# Mutating a minibinder against fission yeast Gid4, round by round

Target sequence: MKGCSFLRNGAKFQGKQKGVSSSTLEVHVTILHVNLAKSMLCGFIHVSYTSPNNTSLTTYFEAEIIGNRFTFETKWPEWGASEEIDNRHWKRLGALKSNGKDIPLRLIQPYDPLSRETVYMRWKELAMLDKTVDYQNHNQSFPFGISYEGFYYISFSQSTGKIKGYYYHHSEPEKVLFLELNPIIDRTFPVIEFQ

Starting binder sequence: SREEAERERLTEQAVEAIREQIERKGGKEGKEEQIAIAAESIRRRAEDMTAAEIAAFLQKILDKFEAENS

The target is GID complex substrate-recognition subunit 4 (Gid4) from Schizosaccharomyces pombe, and the binder is a three-helix design of 70 residues. The site is built mostly from target strands, where Leu32, Met40, Cys42, Phe44, Leu126 and Leu129 offer nonpolar surface alongside the charged Lys38, Glu62 and Asp130.

In the starting complex, binder helix 1 lies against target Leu129, helix 2 runs from target Ala127 toward Glu62, and helix 3 covers target Leu32 and Phe44. All structures and binding outcomes here are computed, with nothing measured at the bench. Each round is made from, and compared with, the current lead, meaning the best design so far.

## Round 1: Q34F

Q34F, in binder helix 2, is predicted to destabilize the complex. The original Gln34 rests against target Ala127 and Tyr148 and hydrogen-bonds to the backbone of target Met128. With phenylalanine, the binder adopts a different pose, and position 34 lands among target His33, Asn35, Met40, Leu41 and Cys42.

A rigid ring may be too bulky for the space that glutamine occupies. Its new contacts belong to a different arrangement, so they cannot be read as additions to the old interface. The starting design remains the current lead.

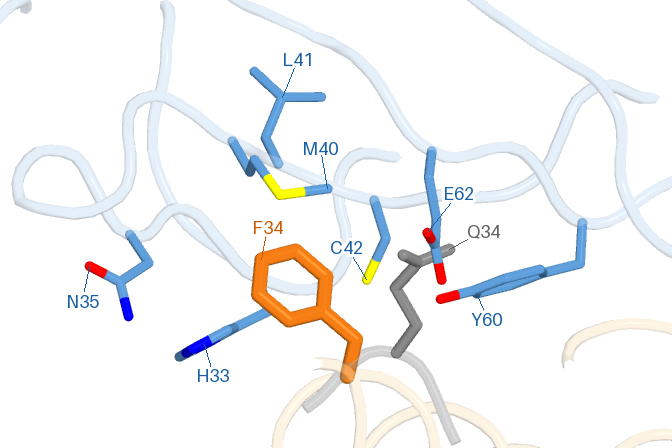
Q34F with the old binder laid onto the new pose, showing the old side chain in gray, the new one in orange, and target residues including His33, Asn35, Met40 and Cys42 in blue. Throughout, dashed lines are the polar contacts of just the one model drawn; the text counts only contacts that most of the models share.

## Round 2: K60W

With K60W in helix 3, predicted binding is weaker. Binder Lys60 lies against target Asn9, Gly10 and Leu32, and tryptophan keeps only the Gly10 and Leu32 contacts. Next door, binder Ile61 loses target Leu32, while binder Arg45 loses target Cys42.

The large indole plausibly disturbs the fit of helix 3, at a cost that gains such as a hydrogen bond from binder Gln34 to target Tyr148 do not repay. The mutation is dropped.

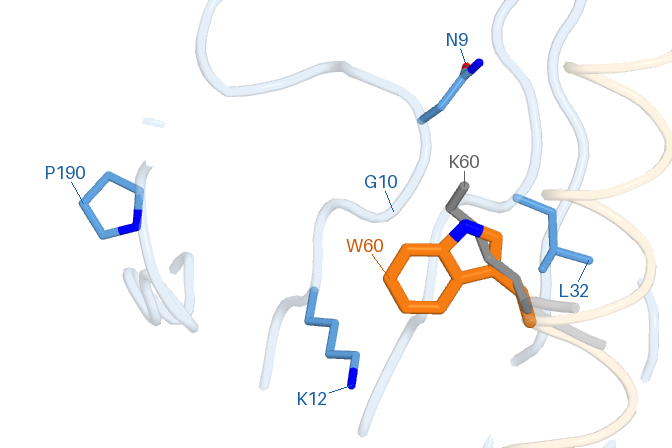
K60W beside target Asn9, Gly10, Lys12, Leu32 and Pro190.

## Round 3: F65L

F65L probably weakens predicted binding. In helix 3, binder Phe65 spans target Phe44 and Leu129, whereas the smaller leucine only grazes Leu129. Binder Glu68 also stops resting on target Thr58.

Contacts appear elsewhere, including a salt bridge from binder Glu47 to target Lys38, but the reduced cover over a hydrophobic patch may matter more. The current lead keeps Phe65.

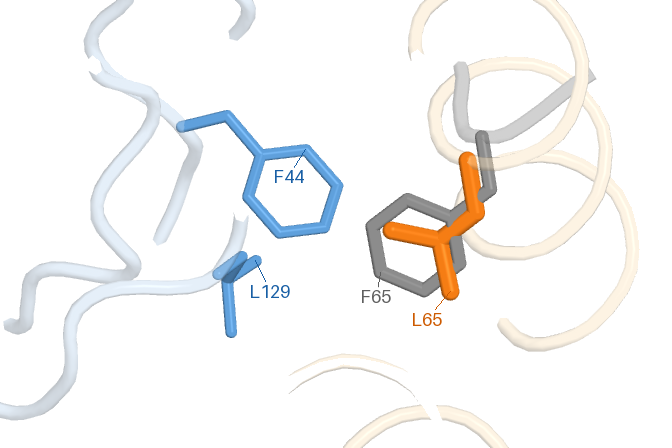
F65L with target Phe44 and Leu129.

## Round 4: K25D

The K25D variant is predicted to bind more weakly. Binder Lys25, in helix 1, lies against target Asp130, and aspartate puts a negative charge close to that acidic side chain. Repulsion is the likely explanation.

Binder Arg24 forms a salt bridge with target Asp130 in this variant, but binder Gln21 loses target Leu129 and binder Asp48 gives up its hydrogen bond to target Asn35. Lys25 stays.

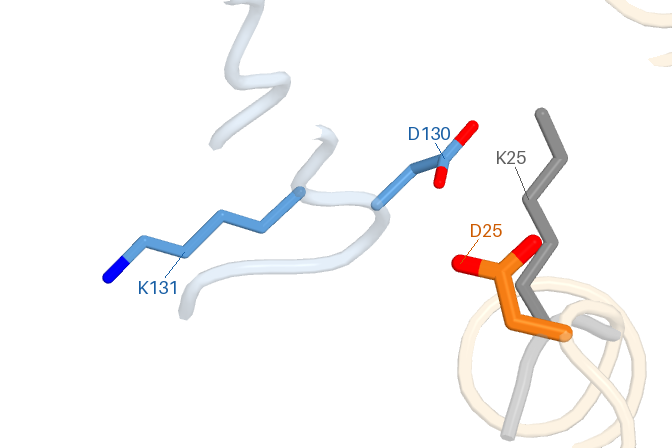
K25D near target Asp130 and Lys131, with the old binder laid onto the new pose.

## Round 5: R7K

R7K is expected to hurt, though with some doubt. Neither arginine nor lysine makes a lasting target contact from this helix 1 position, and the charge is unchanged. Farther away, binder Lys25 gains hydrogen bonds to the target backbone at Asp130 and Lys131, while binder Ile61 loses target Leu32. These shifts offer no clear explanation, and the mutation is set aside.

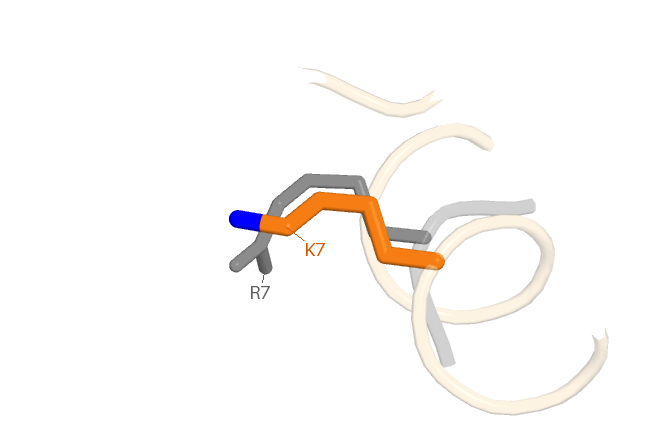
R7K, with no target residue close enough to be drawn.

## Round 6: R24K

Predicted binding is probably weaker with R24K as well. Binder position 24, in helix 1, has no consistent contact with the target before or after. Binder Arg44 now comes close to the similarly charged target Lys38, which could be unfavorable, although its link to the mutation is unclear. Arg24 is retained.

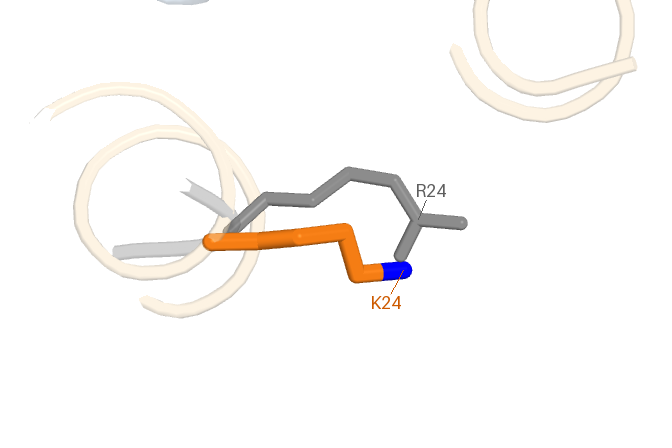
R24K, with no target residue within drawing range.

## Round 7: E53F

E53F is predicted to destabilize the complex severely. Binder Glu53, in helix 3, has no regular partner on the target, yet the phenylalanine variant cannot be placed reliably, so contacts cannot explain the result.

In general, exchanging a charge for an aromatic ring can alter a helical bundle's own interactions or create a competing sticky patch. The current lead is unchanged.

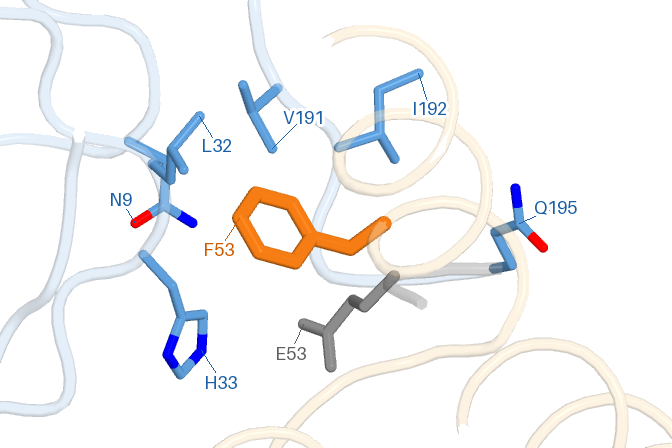
E53F with target Asn9, Leu32, His33, Val191, Ile192 and Gln195.

## Round 8: K60S

The K60S variant is predicted to bind more tightly. Where binder Lys60 meets target Asn9, Gly10 and Leu32, serine only brushes Leu32, and the other contacts are unchanged.

Together with round 2, this suggests that room is limited here: tryptophan ranks below lysine, and serine above it. A small polar residue may also avoid the cost of confining a long, charged chain beside a leucine. The K60S design becomes the current lead.

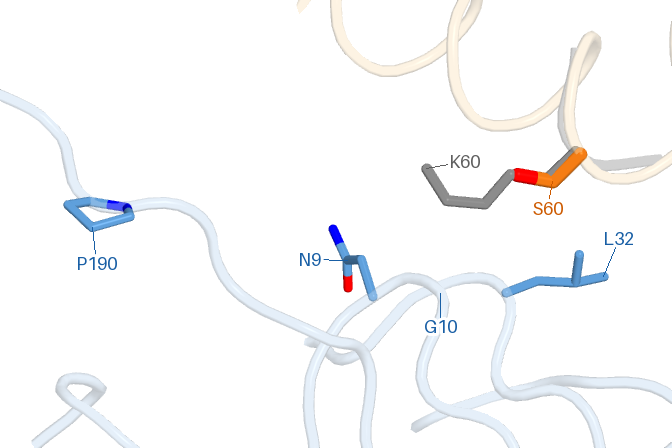
K60S beside target Asn9, Gly10, Leu32 and Pro190.

## Round 9: I18F

I18F is expected to hurt badly. Binder Ile18, in helix 1, sits against target Phe44 and Leu129, a natural match of nonpolar surfaces. With phenylalanine, the binder's placement is too uncertain for new contacts to be read. The ring may overfill a space that isoleucine already fits, and Ile18 is kept.

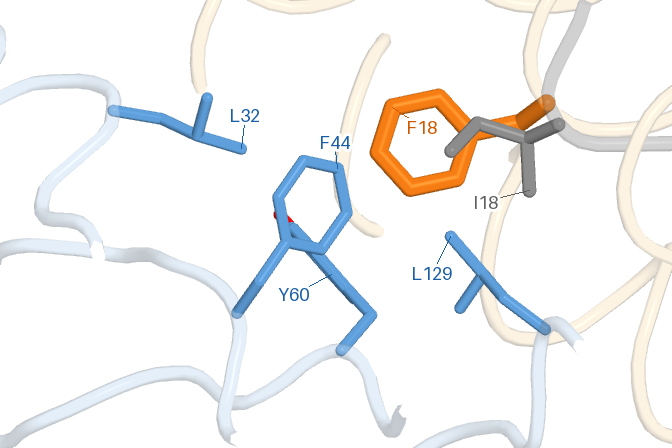
I18F with target Leu32, Phe44, Tyr60 and Leu129.

## Round 10: Q21Y

With Q21Y, predicted binding is much weaker. Binder Gln21 leans on target Leu129 from helix 1. Tyrosine preserves that contact and extends to target Asp130, forming a hydrogen bond with it.

However, binder Ile18 and Phe65 both come away from target Leu129, and binder Asp48 loses its hydrogen bond to target Asn35. The ring seems to gain its own contacts at the expense of the surrounding hydrophobic cluster. The mutation is not carried forward.

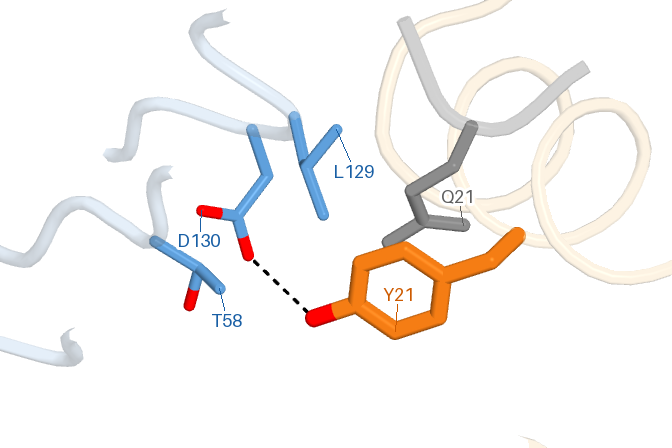
Q21Y near target Thr58, Leu129 and Asp130.

## Round 11: I22F

The I22F variant is predicted to bind far more weakly. Binder Ile22, in helix 1, touches target Leu129, and phenylalanine reaches Ala127 and Met128 as well. Binder Gln34 also gains a hydrogen bond to target Tyr148.

These gains do not account for the outcome. One possibility is strain from fitting a ring between the helix and the target strand. The current lead retains Ile22.

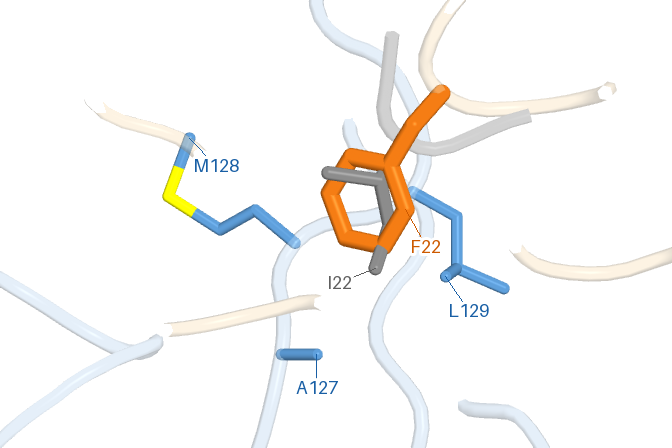
I22F alongside target Ala127, Met128 and Leu129.

## Round 12: I37M

I37M is predicted to destabilize the complex greatly. Both side chains meet target Leu126 from helix 2, and the variant adds a salt bridge between binder Arg44 and target Glu62, so the contacts leave the result unexplained. Compact, branched isoleucine may simply fit here better than the longer, more flexible methionine. Ile37 stays.

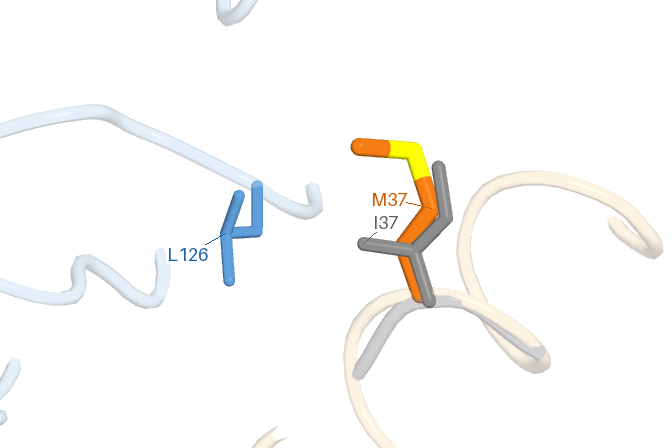
I37M next to target Leu126.

## Round 13: Q34M

Predicted binding is stronger with Q34M. Methionine cannot keep binder Gln34's hydrogen bond to the backbone of target Met128, but it nestles against that residue while retaining target Ala127 and Tyr148. A backbone hydrogen bond also forms between binder Lys25 and target Lys131.

Phenylalanine in round 1 is nonpolar too, so shape appears to matter. Methionine is unbranched and close to glutamine in length, which likely lets it suit this largely hydrophobic spot without displacing the binder. The current lead now carries Q34M/K60S.

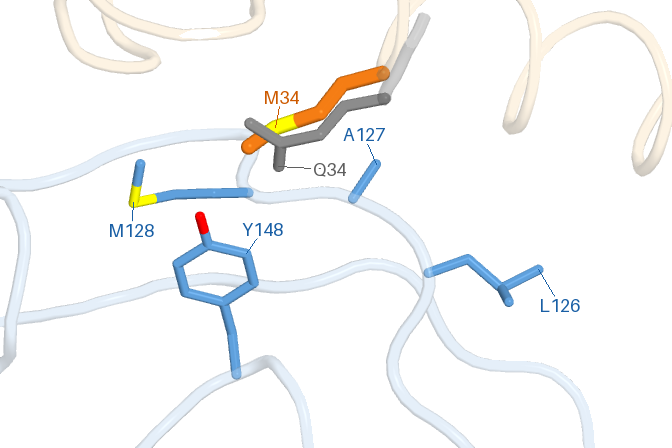
Q34M among target Leu126, Ala127, Met128 and Tyr148.

## Round 14: G26D

G26D is expected to hurt substantially. Binder Gly26, in the loop after helix 1, skims target Met128, Leu129 and Asp130, while aspartate makes only a glancing contact with target Tyr135. Despite some gains elsewhere, the backbone bond from binder Lys25 to target Lys131 disappears, and binder Met34 loses target Met128.

Glycine may permit a turn or close approach that aspartate cannot, and the nearby target Asp130 could repel the added charge. Gly26 is kept.

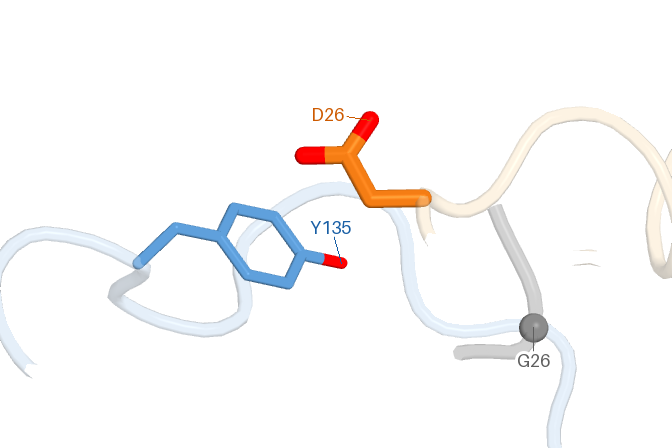
G26D with target Tyr135, the old binder laid onto the new pose.

## Round 15: R45M/K64Y/F65L

Together, R45M/K64Y/F65L are predicted to stabilize the complex. In helix 2, binder Arg45 touches target Met40 and forms a salt bridge with Glu62. Methionine gives up the bridge and settles against target Met40, Leu41, Cys42 and Glu62. In helix 3, binder Lys64 meets only target Phe44, whereas tyrosine also covers Thr30 and Thr58. Binder Leu65 again loses the phenylalanine's contact with target Phe44 and scarcely reaches Leu129.

Elsewhere, binder Gln21 gains a hydrogen bond to the backbone of target Leu129, binder Ile22 reaches target Ala127, and binder Glu47 pairs with target Lys38.

F65L alone probably weakens predicted binding in round 3, so its partners may compensate, perhaps through tyrosine covering target Phe44. Neither R45M nor K64Y is tested separately, and no single mutation can take the credit. All three are carried forward.

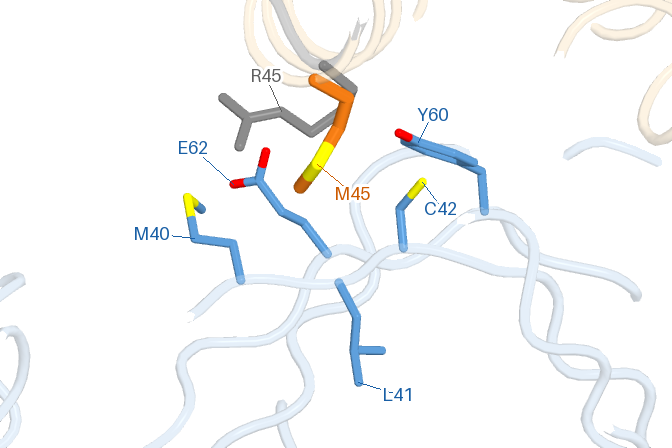
R45M with target Met40, Leu41, Cys42, Tyr60 and Glu62.

## The best design of the series

The top-ranked variant is Q34M/R45M/K60S/K64Y/F65L, which is predicted to bind far more tightly than the starting design.

Final binder sequence: SREEAERERLTEQAVEAIREQIERKGGKEGKEEMIAIAAESIRRMAEDMTAAEIAAFLQSILDYLEAENS

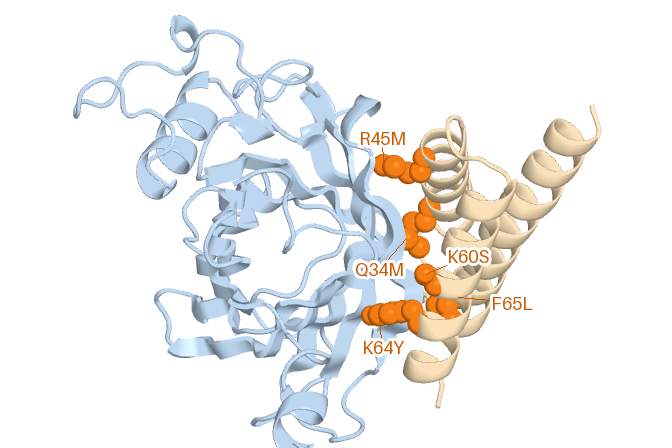
The whole final complex, with the target in pale blue, the binder in pale orange, and side chains that differ from the start as orange spheres.

## What this target wants from a binder

The predictions favor closely fitted aliphatic side chains along the target strand from Leu126 to Leu129: isoleucine at binder positions 18, 22 and 37, and methionine at 34, with binder Gln21 hydrogen-bonding to the target backbone. Across the site, binder Phe57 and Ile61 cover the patch around target Leu32 and Phe44, and a small serine is preferred at binder position 60. Binder Met45 near target Met40 and Cys42, and binder Tyr64 over target Phe44, are favored as a set with Leu65.

Polar contacts complete the best modelled interface. Binder Ser41 hydrogen-bonds to target Tyr60 and Glu62, binder Asp48 to target Asn35, and binder Glu68 to target Thr58. Binder Arg44 and Glu47 form salt bridges with target Glu62 and Lys38, respectively.

The predictions disfavor the aromatic replacements tried at binder positions 18, 21, 22, 34 and 60, methionine at 37, and aspartate at 25 or 26, near target Asp130. They also favor keeping binder Glu53, and probably Arg7 and Arg24, although these lack lasting target contacts. Overall, they reward side chains that match the available space and local charge, even when a larger one would touch more of the target.